Engineer: The target is the ribosomal processing cysteine protease Prp: MIRVTIEREADGRIRAFTMEGHAHFAKRGQDIVCAGASAVSFGTINAIETLIGVSPHVSLGKDGGYLRCELPKLEGAAAEKVQLLLEAMVVSLKTIERDYGTFIRVTSI

The starting design is a 90-residue minibinder: HHLSPSEERRKTRKELFKRMVNALEVLAKALKEALEEGDSPKRIEFIKNLARELVASVKAFYKNLEDPDEEDVKKYKKYVEELEKLLESN

A model of the two together, with the target as the first chain:
């Protein structure tokens, strides 16, 4: 099972997200869902860097079973744009979870 | 010695690229198998949509990637070509 944890501040702004779980020993369906969740999350990180010019801090595990993305403190329009991209990512991941909830779980903390 | 922030970012981006390329491989094999076995249209379209999204993202990422590992570049080119062919088939 792939676990996505969305870390929010008291005002609801996303400050970090963590994706963990291992596709190498998963059922056939989990491999596809893992690749899809990776596409959404990597695409969002790339969009934040390319479109807004903000470099999140990304931590990776050895076997591809762990990704953590932490945002720097941001203000103004850059902060609002980054939050829009992150909320779009959450919507996409929850859409996958709705259809494939035995393979992926999205939780906010 | 500590790597500078830009050197650590470059190393992390190279590892991200490796993970994107591994995901390309997974989707290419899954789509080929689904088409050959005649899986449901809904499952085939799900895999196709994920593949389209990943191919676009990895191409954009590769365009700005510094000093990628040659092994990862070879896999990138192979599986993008394979996926683009599979996505165009009826």
């Amino acid at each position: 099972m792939i676990r996505v944890t969305i870390e929010r501040e008291a005002d609801g702004r996303i400050r970090a997200f963590t994706m963990e779980g291992h596709a190498h020993f998963a059922k056939r369906g989990q491999d596809i869902v893992c690749a899809g969740a990776s596409a959404v999350s990597f695409g969002t990180i790339n969009a934040i860097e390319t479109l807004i010019g903000v470099s999140p801090h990304v931590s990776l595990g050895k076997d591809g079973g762990y990704l953590r993305c932490e945002l720097p403190k941001l203000e103004g329009a850059a902060a609002e744009k980054v939050q829009l991209l992150l909320e779009a990512m959450v919507v996409s991941l929850k859409t996958i979870e709705r259809d494939y909830g035995t393979f992926i779980r999205v939780t906010s903390i | 010695h500590h790597l500078s922030p830009s050197e650590e970012r470059r190393k992390t981006r190279k590892e991200l690229f490796k993970r994107m390329v591994n995901a390309l491989e997974v989707l290419a094999k899954a789509l080929k198998e689904a088409l050959e076995e005649g899986d449901s249209p809904k499952r085939i379209e799900f895999i196709k949509n994920l593949a389209r999204e990943l191919v676009a993202s990895v191409k954009a990422f590769y365009k700005n990637l510094e000093d990628p590992d040659e092994e990862d570049v070879k896999k990138y080119k192979k599986y993008v070509e394979e996926l683009e062919k599979l996505l165009e088939s009826n």

How does it sit?

Analyst: All structures and binding outcomes here are computed predictions, not assay measurements. Two binder helices lie against Prp. In the first, Leu16, Arg19 and Met20 gather around target Phe42, Ala23, Val26 and Leu27 cover target Ala35, and Arg13 forms a salt bridge with target Glu49. The second runs from Phe46 and Ile47, against target Ile32, to Phe61, against target Asn46.

Engineer: What happens with Thr12Gln, Glu15Leu and Ile47Leu in the binder?

Analyst: That candidate is computed to be strongly unfavorable. Originally, Thr12 and Glu15 rest on the target's strand residues Val58 and Leu60, and Ile47 meets target Ile32. The candidate has no reliable placement, so the cause cannot be traced to one substitution.

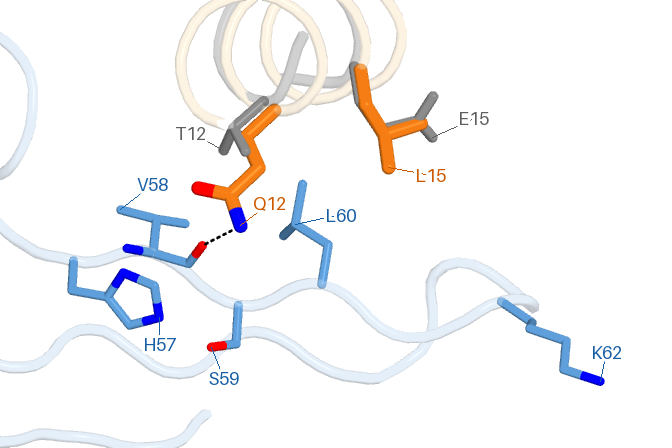
Thr12Gln and Glu15Leu near target Val58 and Leu60, with old side chains gray, new ones orange and target residues blue. Throughout, dashed lines are the polar contacts of just the one model drawn; the text follows the consensus of the predictions, so the two can differ.

Engineer: What about Ala30Tyr?

Analyst: Its predicted effect is negative. Ala30 sits against target Ile32, and the tyrosine version cannot be placed with confidence. The ring may be too large for a space that suits a methyl group.

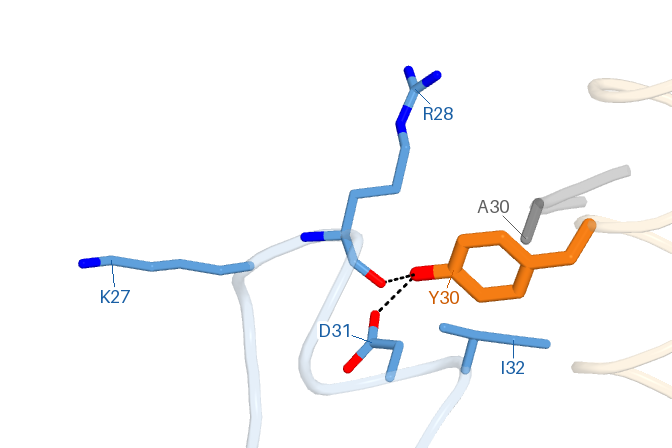
Ala30Tyr beside target Arg28, Asp31 and Ile32.

Engineer: And Arg9Asp, early in the first helix?

Analyst: It is computed to be unfavorable. Arg9 only grazes target Ser55, which explains little, and the new binding geometry is uncertain. An acid here might be repelled by target Glu49.

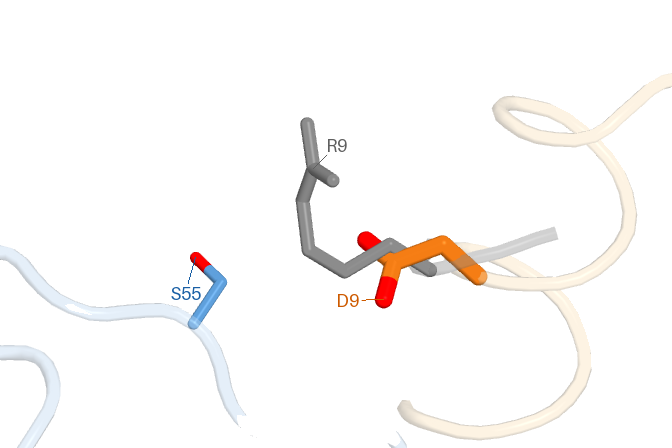
Arg9Asp beside target Ser55.

Engineer: What does Ala60Asn do in the second helix?

Analyst: The predicted effect is positive, making this the best design so far. Alanine hardly reaches target Asn46, whereas asparagine lies against target Thr50 and hydrogen-bonds to it. A longer, polar side chain seems to suit this polar stretch of target helix. Elsewhere, binder Phe46 gains contact with target Ile96.

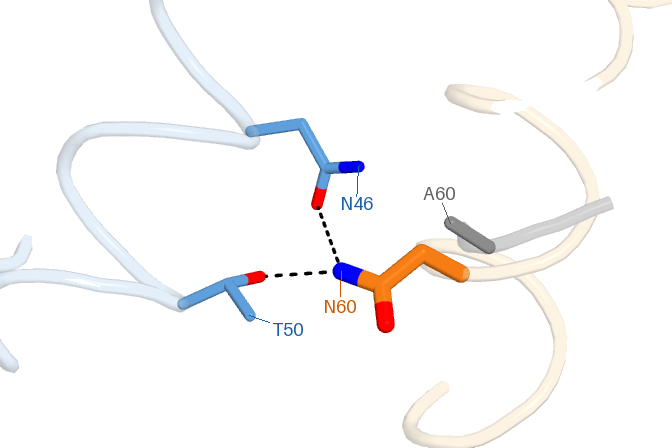
Ala60Asn with target Asn46 and Thr50.

Engineer: Carrying Asn60 forward, what about Arg9Glu, Glu33Asp and Phe46Leu?

Analyst: Together they have a large negative predicted effect. In the best design so far, Arg9 and Glu33 form salt bridges with target Glu49 and Arg28 respectively, and Phe46 nestles among target Ile32, Ile96 and Tyr100. No dependable complex emerges. The reversed charge, the shorter acid or the missing ring could each contribute.

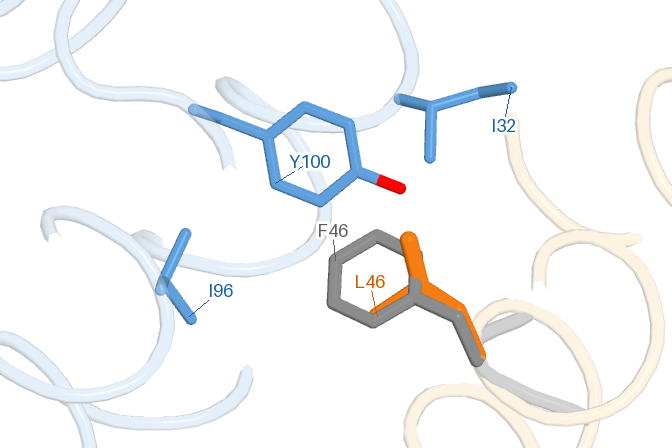
Phe46Leu, laid onto the earlier design's pose, with target Ile32, Ile96 and Tyr100.

Engineer: How do Arg19Ile, Ala23Lys and Glu53Met fare?

Analyst: They are computed to be highly unfavorable. Arg19 normally lies across target Phe42 and hydrogen-bonds to the target backbone at Gly61, Gly64 and Tyr66. Ala23 meets target Ala35, and Glu53 meets target Val40. The new contacts are unresolved, but an isoleucine side chain cannot make those hydrogen bonds, and lysine may crowd the target helix.

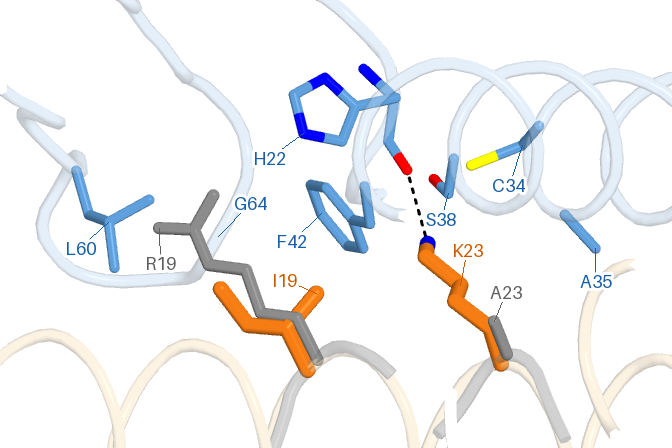
Arg19Ile and Ala23Lys near target Ala35, Phe42 and Gly64.

Engineer: What about Ala23His by itself?

Analyst: The predicted effect is negative. Histidine keeps alanine's contact with target Ala35, adds target Cys34 and Phe42, and hydrogen-bonds to target Ser38. Binder Leu16 gains target Leu60, but binder Val26 loses target Ala35. Despite the added contacts, a bulkier residue may keep the helices from seating closely.

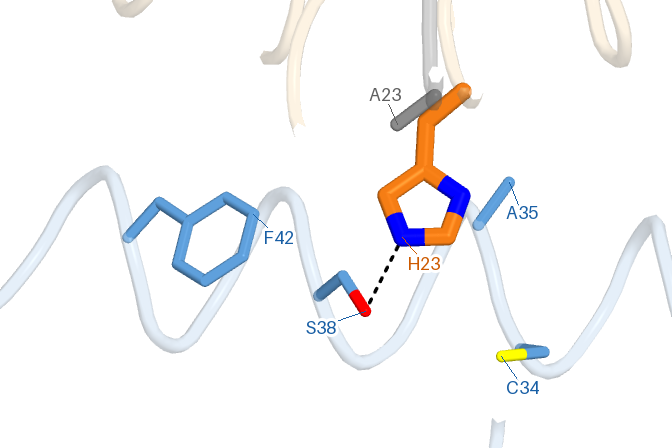
Ala23His among target Cys34, Ala35, Ser38 and Phe42.

Engineer: And Val26Ile, Glu37Ala and Phe61Val?

Analyst: This candidate is computed to be unfavorable. Ile26 retains target Asp31 and Ala35 and also reaches target Phe25, while Val61 still meets target Asn46. Ala37 gives up the salt bridge to target Arg28, a plausible cost, though not one seen in isolation.

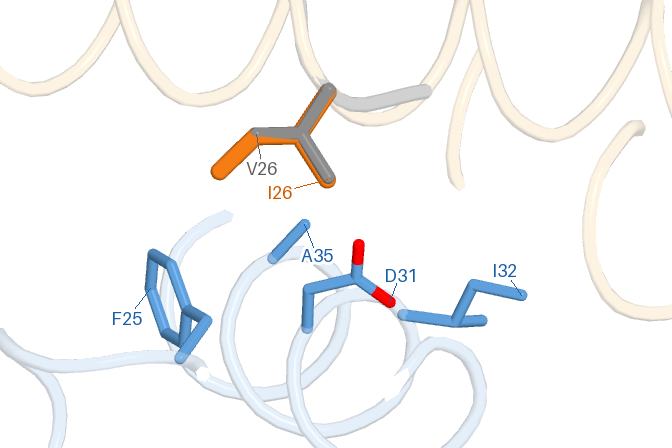
Val26Ile with target Phe25, Asp31 and Ala35.

Engineer: What comes of Leu54Met, Ser57Trp and Asn60Tyr?

Analyst: A strongly negative predicted effect. Beforehand, Leu54 rests on target Ala39, Ser57 has a backbone hydrogen bond with target Asn46, and Asn60 bonds to target Thr50. Afterward, the binder's position is uncertain. Two large aromatics may not fit against this face of the target helix.

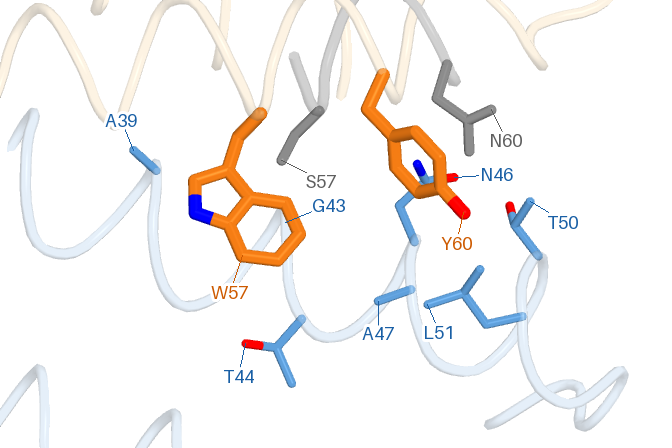
Asn60Tyr and Ser57Trp near target Gly43, Asn46 and Thr50.

Engineer: How does Glu53Leu compare?

Analyst: It is computed to be unfavorable. Leucine keeps glutamate's contact with target Val40 and adds target Ala39, while binder Thr12 loses target Leu60. These contacts do not clearly explain the result.

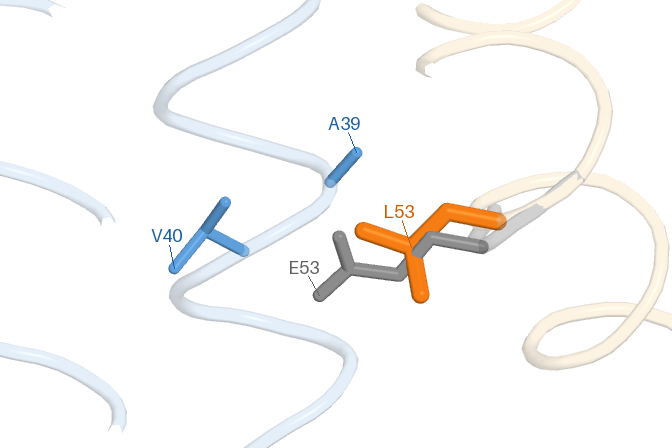
Glu53Leu against target Ala39 and Val40.

Engineer: Suppose the substitutions are Glu15Gly, Asn60Thr and Phe61Thr.

Analyst: Their predicted effect is negative. Gly15 nearly loses contact with target Leu60, binder Thr12 loses it too, and Thr60 lacks asparagine's hydrogen bond to target Thr50. Binder Thr61 and Ser57 gain hydrogen bonds to target Asn46, apparently without making up the difference. Glycine may also loosen the first helix.

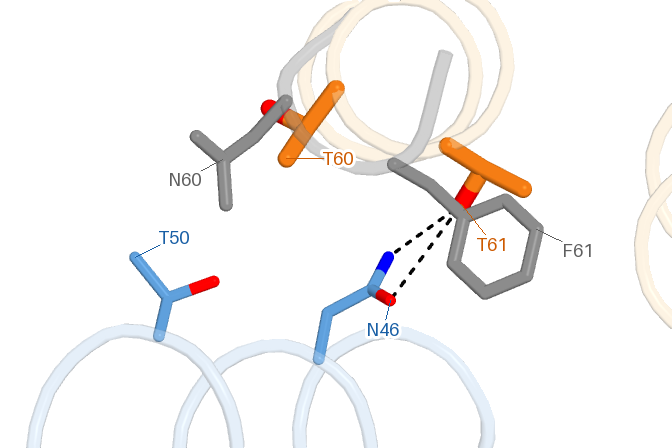
Asn60Thr and Phe61Thr with target Asn46 and Thr50.

Engineer: And Glu15Gln alone?

Analyst: That substitution is computed to be unfavorable. Glutamate lies against target Leu60, but glutamine only brushes it, and binder Thr12 comes away from it. Thinner coverage of the target strand may be the cost in this setting.

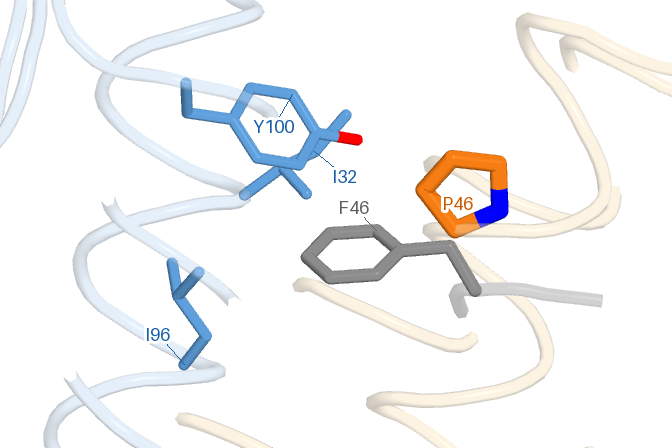
Glu15Gln beside target Leu60.

Engineer: What about Arg13Thr, Phe46Pro and Glu53Ala?

Analyst: The predicted effect is sharply negative. These replace the side chains that pair with target Glu49, cover the target's Ile32, Ile96 and Tyr100 patch, and touch target Val40. No trustworthy arrangement is found. Proline, lacking a backbone amide hydrogen, could also distort the second helix.

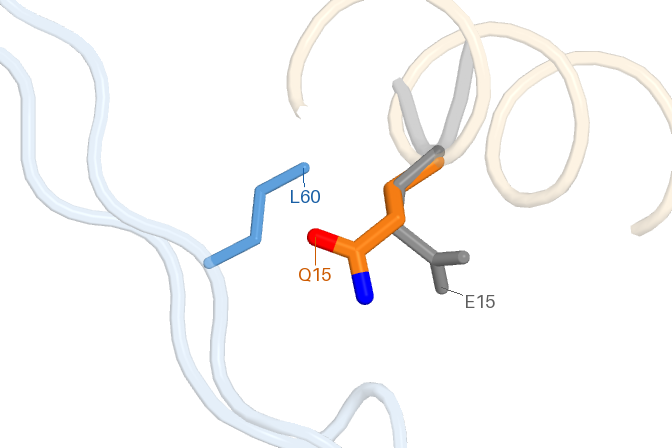
Phe46Pro with target Ile32, Ile96 and Tyr100.

Engineer: How about Arg19Glu, Ala30Met and Glu53Arg?

Analyst: This combination is computed to be very unfavorable. The original residues meet the target's Gly64 loop, Ile32 and Val40 respectively, and their replacements cannot be located reliably. Glutamate cannot donate hydrogen bonds to backbone carbonyls as arginine can, although either accompanying substitution may matter too.

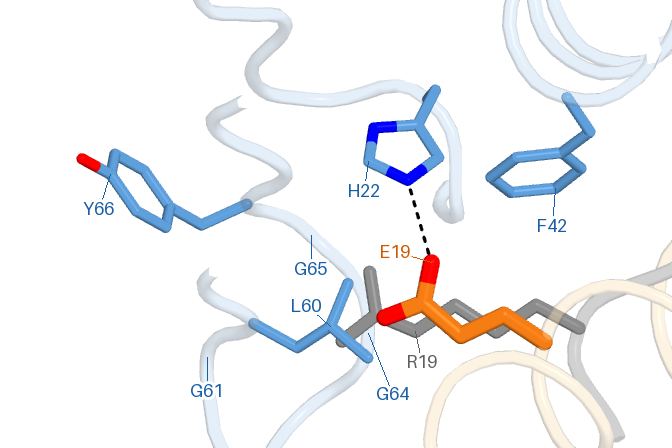
Arg19Glu near target Phe42, Gly61, Gly64 and Tyr66.

Engineer: What does Thr12Arg do?

Analyst: It has a negative predicted effect. Threonine touches target Val58 and Leu60, while arginine keeps only the former and adds a salt bridge to target Glu49. Binder Asn60 also loses its hydrogen bond to target Thr50. Since binder Arg13 already pairs with that glutamate, another bridge may not repay the losses.

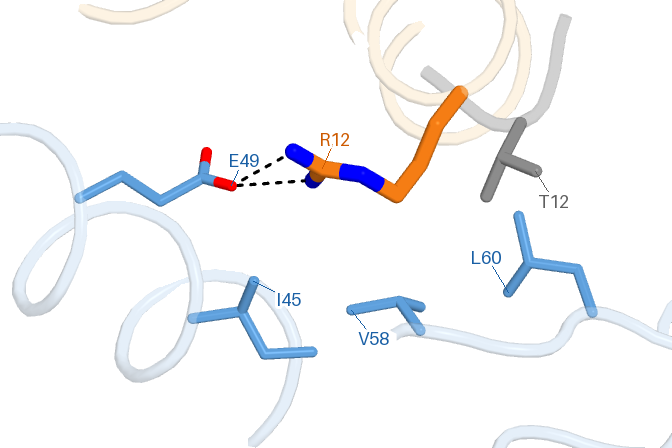
Thr12Arg with target Glu49, Val58 and Leu60.

Engineer: And Arg19Ser, Val26Tyr and Leu27Ile?

Analyst: They are computed to be strongly unfavorable. Serine is probably too short to reach the target backbone as Arg19 does, and the other two reshape the surface covering target Ala35. Without a credible model of the complex, both explanations remain inferences.

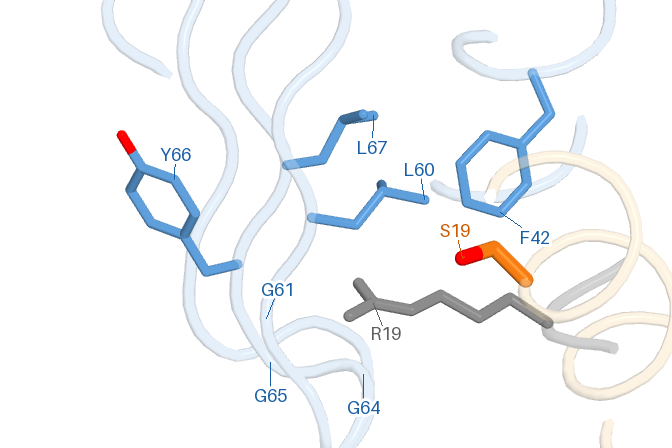
Arg19Ser near target Phe42, Leu60, Gly64 and Tyr66.

Engineer: What about Glu15Gln, Leu16Met and Leu50Ser?

Analyst: The predicted effect is strongly positive, and this becomes the best design so far. Where Leu16 meets only target Phe42, the longer, flexible Met16 spans target Phe42, Val58 and Leu60. Gln15 stays against target Leu60. Ser50 only skims target Gly36, where leucine rested, and target Ala39. Binder Thr12 and Arg19 lose target Leu60, and Arg19 loses its bond to target Gly61.

Methionine may fill the hydrophobic patch better, or serine may relieve crowding. Neither is isolated, and Glu15Gln alone is computed to be unfavorable, so the credit belongs to the combination.

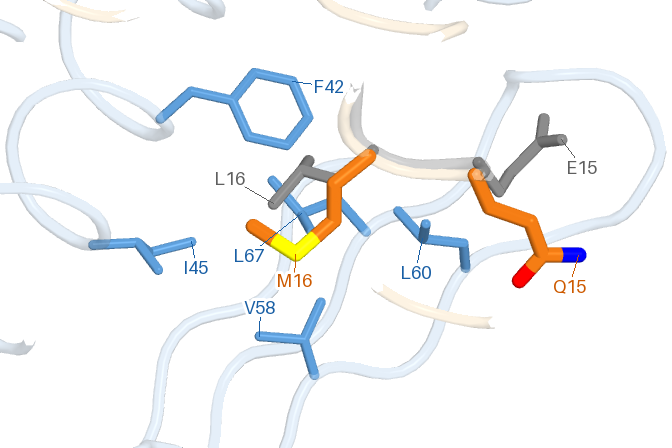
Leu16Met and Glu15Gln with target Phe42, Val58 and Leu60.

Engineer: Building on those three, what do Arg9Asn, Phe46Met and Ser50Gln do?

Analyst: That candidate is computed to be highly unfavorable. Before the substitutions, Arg9 hydrogen-bonds to target Ser55, and Phe46 covers target Ile32, Val33, Gly36, Ile96 and Tyr100. The new arrangement is uncertain. Methionine may not replace the ring's broad surface, and glutamine may crowd target Gly36.

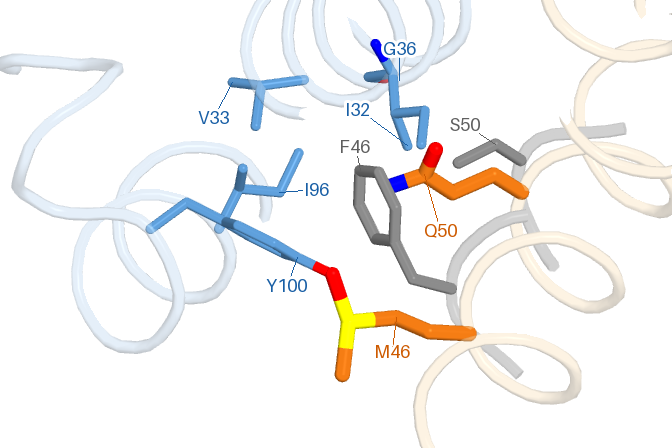
Phe46Met and Ser50Gln near target Ile32, Gly36, Ile96 and Tyr100.

Engineer: Which design is best overall?

Analyst: The one carrying Glu15Gln, Leu16Met, Leu50Ser and Ala60Asn. It is computed to be far more favorable than the start, with a confidently predicted interface.

Its sequence is: HHLSPSEERRKTRKQMFKRMVNALEVLAKALKEALEEGDSPKRIEFIKNSARELVASVKNFYKNLEDPDEEDVKKYKKYVEELEKLLESN

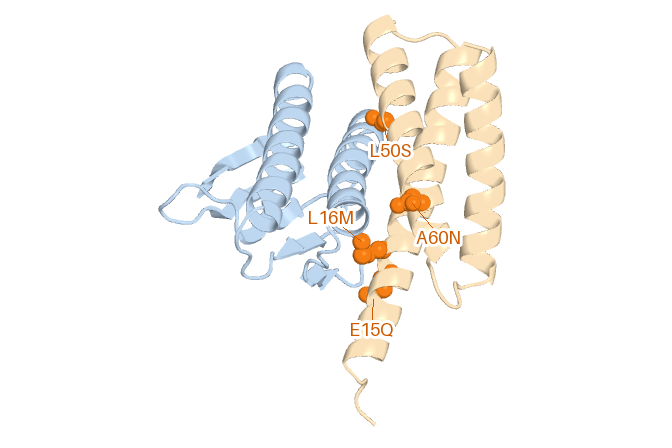
The final complex, with the target pale blue, the binder pale orange and side chains that differ from the start as orange spheres.

Engineer: What does this target want from a binder?

Analyst: The predictions favor covering two hydrophobic patches: binder Met16 and Met20 around target Phe42, and an aromatic Phe46 against target Ile32, Ile96 and Tyr100. Between them, they favor small side chains, with alanine at binder positions 23 and 30 and, less certainly, serine at 50.

The favored polar contacts are binder Arg19 with target His22 and the target backbone at Gly64 and Tyr66, binder Asn60 with target Asn46 and Thr50, and binder Arg9 with target Ser55. Binder Arg13, Glu33 and Lys42 complement the charges of target Glu49, Arg28 and Asp99. Every candidate replacing Arg19 or Phe46 is computed to be strongly unfavorable, although each includes other substitutions.

The predictions argue against bulk facing the target helix, an acid at binder position 9, and probably glycine or proline within the binder's helices. Added contacts are not enough: binder His23, Leu53 and Arg12 each make new ones, yet each has a negative predicted effect.